# Editing a minibinder against an EthD domain-containing protein

The starting design is a 66-residue minibinder that lays its first two helices against a helical surface of the target, an EthD domain-containing protein from leotiomyceta. Every structure and outcome here comes from computation, not from an assay.

Target sequence: MENGHQAKQPMLCLTICAYRKGGMDEEAYRSYMTKVHAPLVQGLMVKHGIDKFSMTHNPLSTRSLMGRIFDPQFSNMADYDCIVQVQFRNIEQFVALKEDPLYKQAVFADHNKFADTNRSKMTIGWVQDFLRDGALV

Starting design: SEENKRKLKSLIEDLKDEVRILMRKGATKEQIKRIIYAYMFVFSELFPDVSDELHEKYENERLNML

Folding the sequences together gives this model.
């Protein structure tokens, strides 16, 4: 019964549902996020053992795709500009990331360049995969 | 200012430590360059009074690291 616990540990996922700063063009937002903000934080995430880091950008062009799957179960559409997801095994990894001097001095303030932080919503929950790369898990 | 120069010097040392970890974990030179450039951009915004000295110092240190 102990064979599987060493192969995989459950992951936590922090999900940040974010809006861009007022007046910011959506392409400028995406470019800043991918070319500046993500590079600032991804190296720190490697340093602190973070397992996954991704951004889903929701420009006007992809929001229209919701119409292709609309029905009573798929009718309540959110309007976040970006969904950020960070996966780690222990909350203390993310705590340590936030306490890093580079995070405090560079990453934290960088949010003012692109984020409407007052509107952001966040969750933390357990991850369970059922399909990976097209195969059952 | 001298306070800003002191803060920046400390942050540069932290960045060097991060880069060493990234290299140990297999990051490519191009991945590290993109990370360094992002920090140089942000540091020049945070410490505008030292940005010209910072730019020259980082380019020299970046070349020595690679």
């Amino acid at each position: 019964m102990e064979n599987g616990h060493q192969a995989k540990q459950p992951m936590l996922c922090l999900t940040i549902c974010a809006y861009r700063k007022g007046g910011m063009d959506e392409e400028a937002y995406r470019s800043y996020m991918t070319k500046v903000h993500a590079p600032l934080v991804q190296g720190l995430m490697v340093k602190h053992g973070i397992d996954k880091f991704s951004m889903t950008h929701n420009p006007l062009s992809t929001r229209s795709l919701m119409g292709r799957i609309f029905d009573p179960q798929f009718s309540n559409m959110a309007d976040y500009d970006c969904i950020v997801q960070v996966q780690f095994r222990n909350i203390e990894q993310f705590v340590a990331l936030k306490e890093d001097p580079l995070y405090k001095q560079a990453v934290f303030a960088d949010h003012n360049k692109f984020a409407d932080t007052n509107r952001s919503k966040m969750t933390i929950g357990w991850v369970q995969d059922f399909l990976r790369d097209g195969a059952l898990v | 200012s001298e306070e800003n120069k002191r803060k920046l010097k400390s942050l540069i040392e932290d960045l060097k430590d991060e880069v060493r970890i990234l290299m140990r974990k297999g990051a490519t030179k191009e991945q590290i360059k993109r990370i360094i450039y992002a920090y140089m951009f942000v540091f020049s915004e945070l410490f505008p009074d030292v940005s010209d000295e910072l730019h020259e110092k980082y380019e020299n240190e970046r070349l020595n690291m690679l």

The binder's first helix runs from target Pro101, Leu102 and Gln105 across to target Gly43, Leu44, Val46 and Lys47. Its second helix covers a largely nonpolar patch that includes target Val36, Pro39, Leu40 and Ala106. There, binder Tyr39 hydrogen-bonds to the backbone of target Leu40, and binder Glu45 forms a salt bridge with target Lys113.

Each candidate is made by editing the best binder so far, called the reference, and is compared with it.

1. In the first helix, Glu18 rests on target Gly43 and Leu44, while Lys25 touches target Val46 and hydrogen-bonds to its backbone. With Glu18 to Asp and Lys25 to Met, is the candidate a tighter or a looser binder? Prediction: Far looser. The binder no longer has a reliable placement. Asp holds its charge closer to the backbone and suits a helix less well than Glu, and Met removes a positive charge, but the two effects cannot be separated.

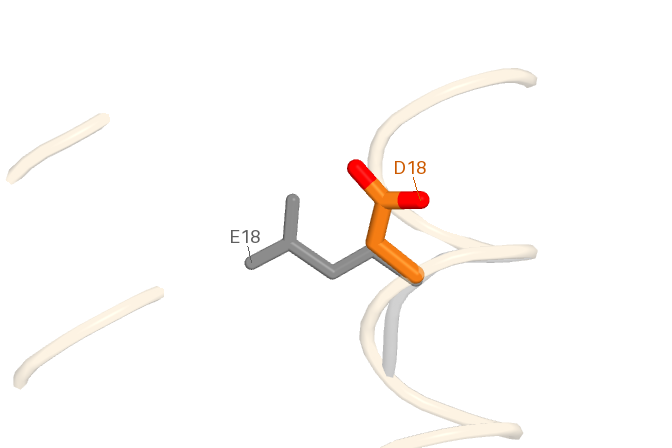
Glu18 to Asp, with the old binder laid onto the new pose, the old side chain gray and the new one orange; target residues, otherwise blue, are too distant to draw. The close-ups each come from a single predicted structure, whose polar contacts are dashed; the discussion ignores those that don't recur across predictions.

2. Binder Leu22 lies against target Gly43 and Val46, and Phe43, in the second helix, grazes target Leu102 and Ala106. Would Leu22 to Lys with Phe43 to Leu make a stronger or a weaker candidate? Prediction: Much weaker, it seems. The pose is too uncertain for contacts to be read. Lys may bring a charge onto a nonpolar spot, or losing the Phe ring may disturb the binder's own packing.

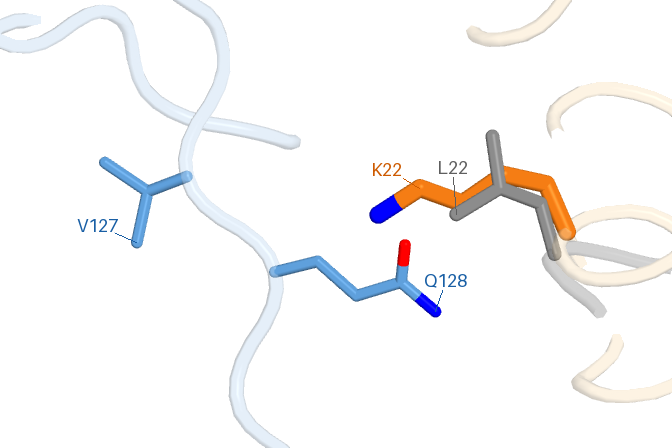
Leu22 to Lys, with the old binder laid onto the new pose and target Val127 and Gln128 drawn.

3. Arg34, in the second helix, only brushes target Pro39. Would you expect Arg34 to Asp to destabilise the complex? Prediction: Yes, the complex is likely destabilised. Asp brushes the same proline, so the contacts do not explain the loss. The new negative charge, or Asp's poor fit to a helix, may be responsible.

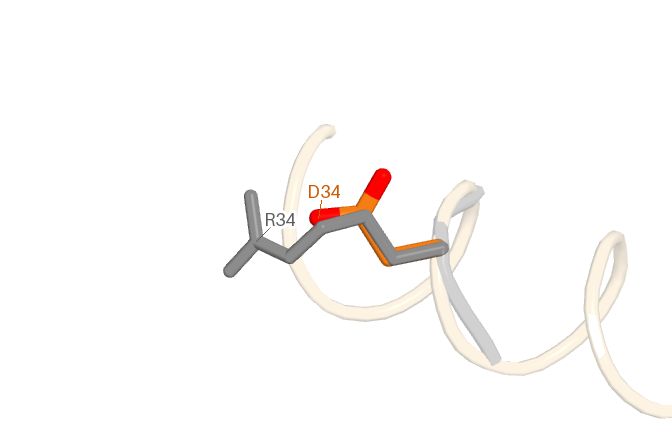
Arg34 to Asp, with no target residue near enough to draw.

4. Take the same Arg34, at the edge of target Pro39. Should we worry about binding if the edit is Arg34 to Ile? Prediction: No, it seems to leave binding alone. Ile settles against the proline, and binder Leu11 picks up target Pro101, without a net benefit. Arg's positive charge thus looks dispensable, which suggests that the previous loss comes from Asp itself. The starting design remains the reference.

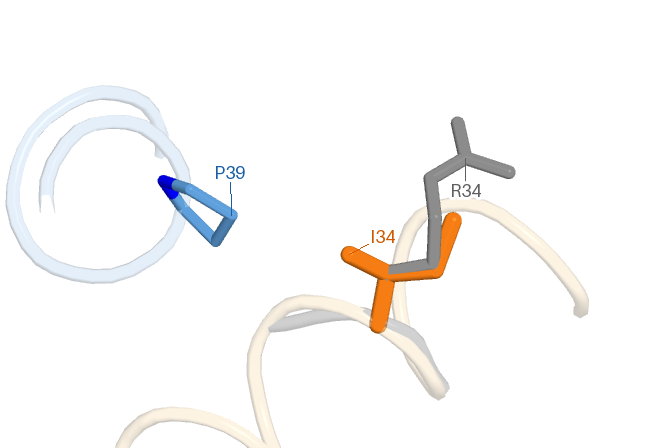
Arg34 to Ile, beside target Pro39.

5. Leu11 of the first helix meets target Leu102 and Gln105, and Ile35 of the second meets target Pro39 and Gln42. Is binding tighter or looser with Leu11 to Ser and Ile35 to Trp? Prediction: Far looser. No dependable arrangement of the complex emerges. Ser offers much less nonpolar surface than Leu, and Trp may be too bulky for the space Ile fills; either could account for the result.

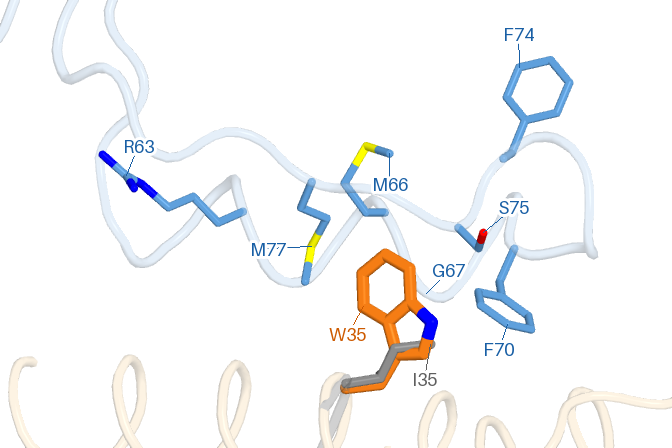
Ile35 to Trp, with the old binder laid onto the new pose and target Arg63, Met66, Gly67, Phe70, Phe74, Ser75 and Met77 drawn.

6. Leu46, late in the second helix, skims target Gln105, Ala106 and Ala109. Would Leu46 to Val give a stronger or a weaker candidate? Prediction: Neither; it seems equivalent. The shorter Val keeps only a faint touch on target Gln105, while binder Leu11 gains target Pro101. Position 46 is probably too peripheral for this trimming to matter, and the edit is not kept.

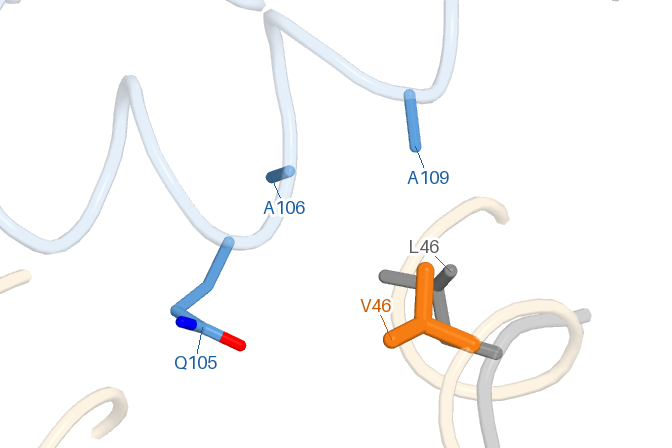
Leu46 to Val, with target Gln105, Ala106 and Ala109.

7. Return to binder Glu18, which lies over target Gly43 and Leu44. Would you expect Glu18 to Val to destabilise the complex? Prediction: No, the complex is likely stabilised. Val touches only target Gly43, and binder Lys25 loses its hydrogen bond to the backbone of target Val46. Glycine leaves a shallow spot on a helix, and a compact nonpolar group probably covers it at less cost than a carboxylate, which must shed water. This candidate becomes the reference.

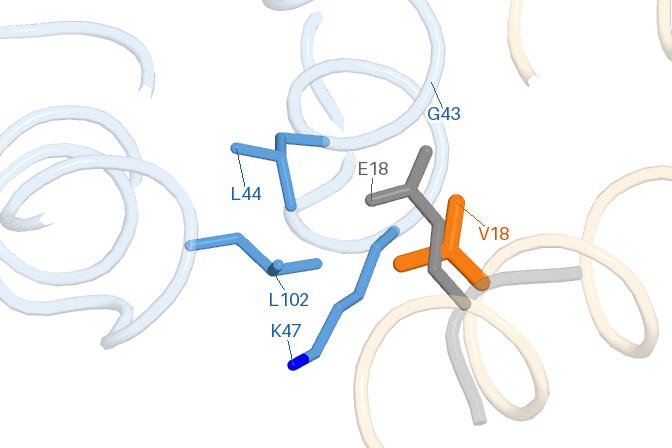
Glu18 to Val, with target Gly43, Leu44, Lys47 and Leu102.

8. In the first helix, Asp14 now touches target Leu102, and Leu22 covers target Gly43 and Val46. Is there cause for concern in Asp14 to Glu with Leu22 to Val? Prediction: No, binding seems unchanged. Val keeps the partners Leu had. Glu touches target Pro101 and Leu102 and forms a salt bridge with target Lys47, but it also approaches the negative target Asp100, so attraction and repulsion may cancel. Neither edit is kept.

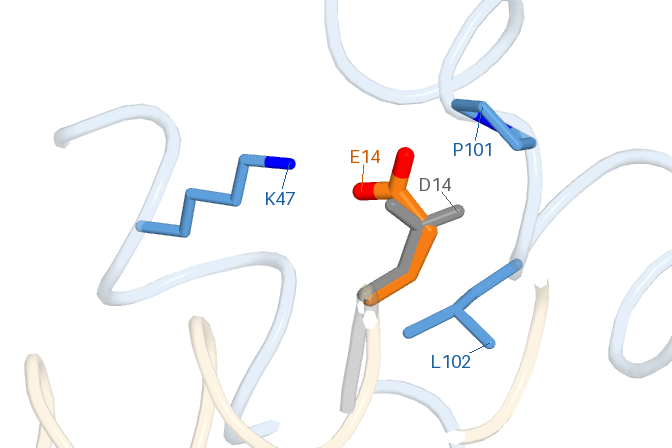
Asp14 to Glu, with target Lys47, Pro101 and Leu102.

9. In the second helix, Ile35 sits on target Pro39 and Gln42, and Ala38 nestles among target Val36, Pro39 and Leu40. Relative to the reference, do Ile35 to Glu and Ala38 to Val tighten or loosen binding? Prediction: They loosen it greatly. The binder cannot be placed with any certainty. A charge on this nonpolar patch is a plausible cause, as is a branched side chain crowding Ala's niche.

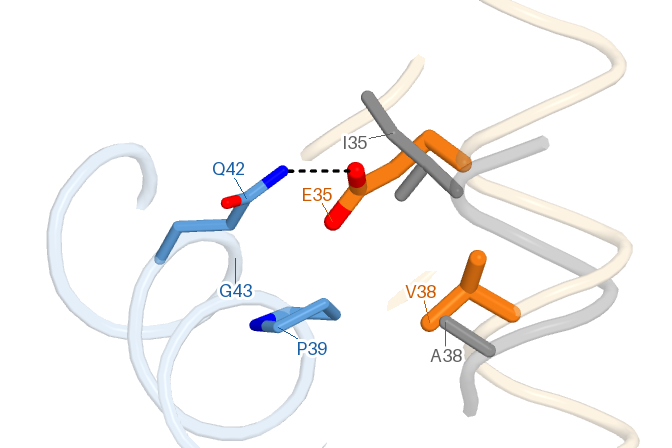
Ala38 to Val and Ile35 to Glu, with the old binder laid onto the new pose and target Pro39, Gln42 and Gly43 drawn.

10. Binder Asp14 touches target Leu102, whereas Ala27, in the loop after the first helix, has no lasting target contact. Would Asp14 to Glu with Ala27 to Ser be a stronger or a weaker candidate? Prediction: Neither; it appears to match the reference. Glu again reaches target Pro101 and Leu102 and nears target Asp100, this time without the salt bridge. Ser stays off the target, and binder Ile35 loses target Gln42. The outcome is level with or without that bridge, so it probably counts for little. The reference stands.

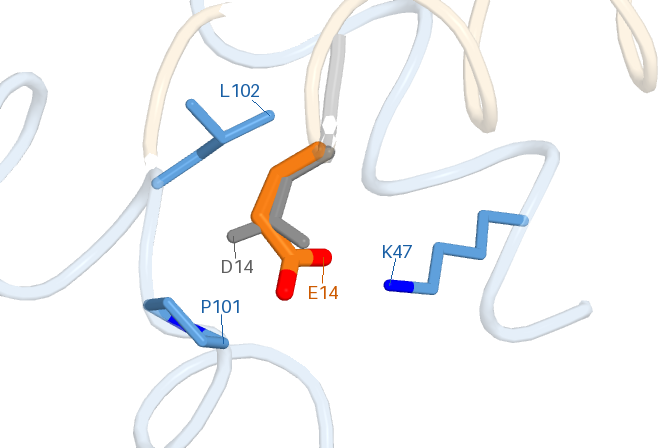
Asp14 to Glu, shown with target Lys47, Pro101 and Leu102.

11. Binder Ala38 faces target Val36, Pro39 and Leu40, and binder Glu45 pairs with target Lys113. Would you expect Ala38 to Leu with Glu45 to Phe to destabilise the complex? Prediction: Yes, it is likely less stable. Leu keeps Ala's partners, but Phe makes no steady contact and the salt bridge is gone. Binder Arg34 gains contact with target Lys35, including a backbone hydrogen bond, and binder Phe43 gains target Leu102. Meanwhile, binder Ile35 loses target Gln42 and binder Phe41 loses target Val36. The missing charge pair, or a shift forced by the larger Leu, may outweigh the gains.

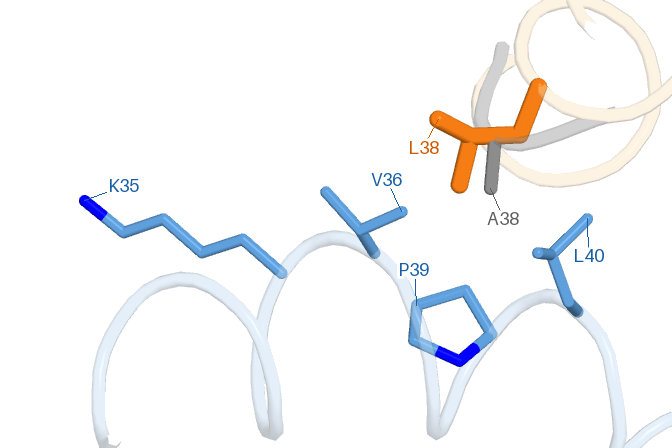
Ala38 to Leu, with target Lys35, Val36, Pro39 and Leu40.

12. In the second helix, Val42 rests on target Leu40 and Ala106, while Ser44 has no steady target partner. Should we worry about Val42 to Thr with Ser44 to Lys? Prediction: No, the pair should enhance binding. Thr keeps target Ala106 but loses Leu40, Lys makes no lasting contact, and binder Phe43 settles onto target Leu102. These contacts do not clearly explain the gain. Lys may help through its charge or by favouring a helix more than Ser does, though this candidate cannot divide the credit. Both edits enter the reference.

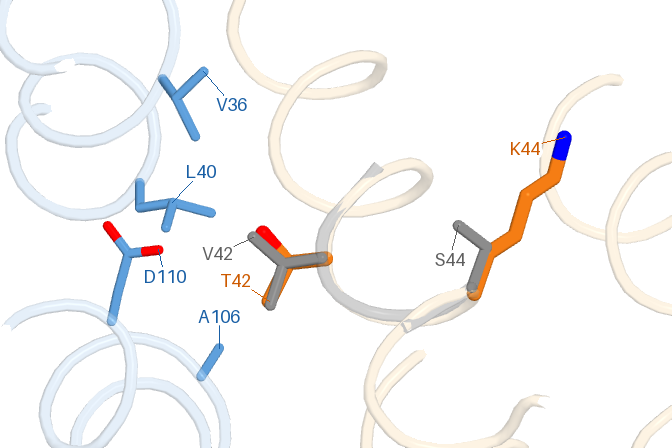
Val42 to Thr and Ser44 to Lys, with target Val36, Leu40, Ala106 and Asp110.

13. Neither Pro48, in the loop after the second helix, nor Arg62, in the third helix, holds on to the target. Is the binder tighter or looser with Pro48 to Ala and Arg62 to Leu? Prediction: Tighter. The new residues also stay off the target, while binder Leu11 gains target Pro101 and binder Phe43 eases away from target Leu102. The effect is presumably indirect, perhaps arising from how the binder's helices fit together. Both edits are carried forward.

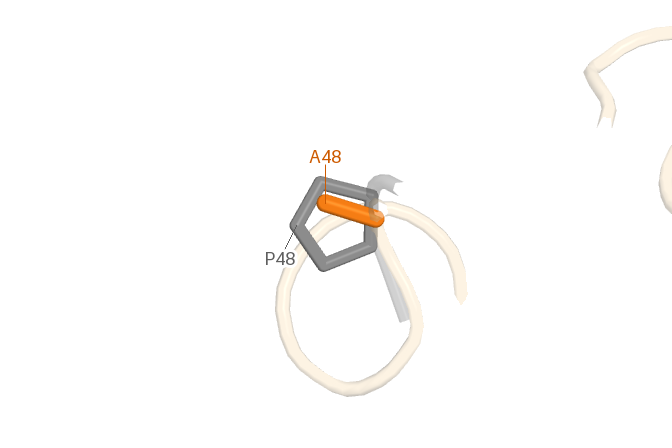
Pro48 to Ala, with no target residue near enough to draw.

14. In the first helix, Val18 covers target Gly43 and Ile21 leans on target Lys47. Would Val18 to Asp with Ile21 to Trp make a stronger or a weaker candidate? Prediction: Weaker, it seems. Asp forms a salt bridge with target Lys47, but leaves target Gly43 and comes near the like charge of target Asp100. Trp still leans on the lysine, and binder Ala38 regains target Val36. The result fits a preference for a nonpolar residue at position 18, although Trp may share the blame.

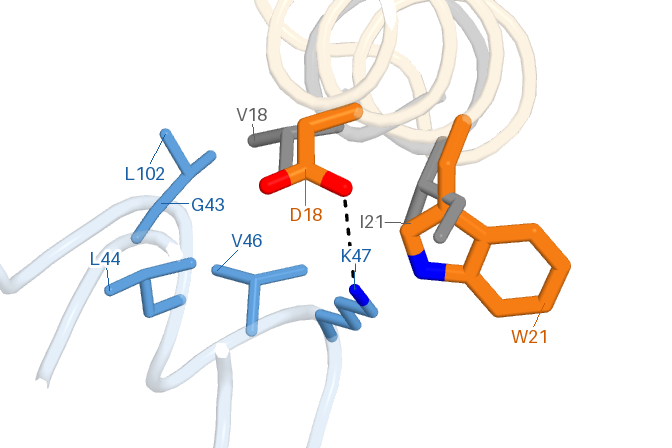
Val18 to Asp and Ile21 to Trp, with target Gly43, Leu44, Val46, Lys47 and Leu102.

15. Leu15, in the first helix, just reaches target Leu102, and binder Glu45 bridges to target Lys113. Would you expect Leu15 to Ser with Glu45 to Asp to destabilise the complex? Prediction: Yes, stability likely falls. Both positions keep their contacts, but others rearrange. Binder Tyr39 loses target Ala106 and its hydrogen bond to target Leu40, and binder Leu11 loses target Pro101. Binder Thr42, Phe43 and Leu46 gain target Leu40, Leu102 and Ala106, respectively. Ser may weaken the packing between the binder's helices, or the shorter Asp may pull the second helix out of position.

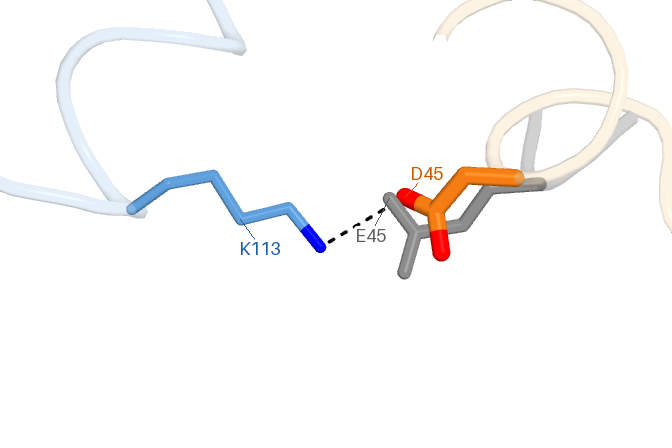
Glu45 to Asp, with target Lys113.

16. Ser1, at the binder's tip, has no regular target contact, and binder Leu22 lies on target Gly43 and Val46. Should Ser1 to Gly with Leu22 to Val concern us? Prediction: No, binding seems unaffected. Val again holds the same partners, and binder Ala38 regains target Val36. A smaller nonpolar side chain apparently suffices at position 22. The reference is unchanged.

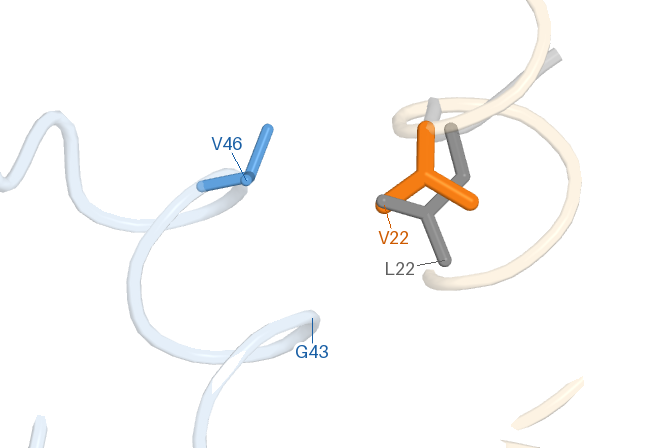
Leu22 to Val, with target Gly43 and Val46.

17. Binder Thr42 touches target Ala106. Does Thr42 to Val, which restores the starting residue, give a tighter or a looser binder? Prediction: Neither; the expected affinity is about that of the reference. Val recovers target Leu40 alongside Ala106, yet these similarly shaped side chains seem interchangeable. That points to Lys44 as the likelier source of the gain in candidate 12, although the binder has since changed elsewhere. Thr42 stays.

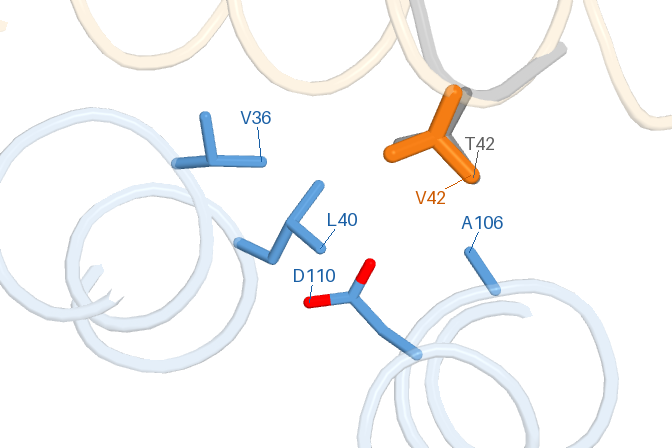
Thr42 to Val, with target Val36, Leu40, Ala106 and Asp110.

The best design overall is candidate 13, which carries Glu18 to Val, Val42 to Thr, Ser44 to Lys, Pro48 to Ala and Arg62 to Leu. It is predicted to bind far better than the starting design, and its interface is modelled with confidence.

Final design: SEENKRKLKSLIEDLKDVVRILMRKGATKEQIKRIIYAYMFTFKELFADVSDELHEKYENELLNML

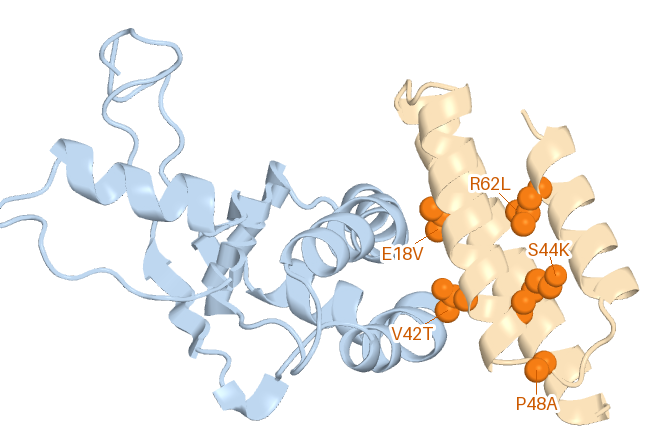
The whole final complex, with the target pale blue, the binder pale orange and the side chains that differ from the start as orange spheres.

What, then, does this target want from a binder? The predictions favour a mostly nonpolar face spread over two helices. On the first, Leu11 covers target Pro101, Leu102 and Gln105, Ile21 meets target Lys47, and Leu or Val at position 22 covers target Gly43 and Val46. The clearest single lesson is to put a compact nonpolar residue, Val18, over target Gly43. On the second helix, the favoured design keeps Ile35 on target Pro39 and Gln42, a small Ala38 and a hydrogen-bonding Tyr39 at target Leu40, Thr or Val at position 42 on target Ala106, and an acidic Glu45 opposite target Lys113. Away from the interface, Lys44 and the pairing of Ala48 with Leu62 appear to help.

The predictions disfavour Asp at binder position 34. With less certainty, because the edits come in pairs, they also disfavour Asp at 18, charge at 22 or 35, added bulk at 35 or 38, Ser in place of Leu11 or Leu15, and loss of the acid at 45. A new salt bridge to target Lys47 brings no predicted gain in these candidates, perhaps because target Asp100 lies so close.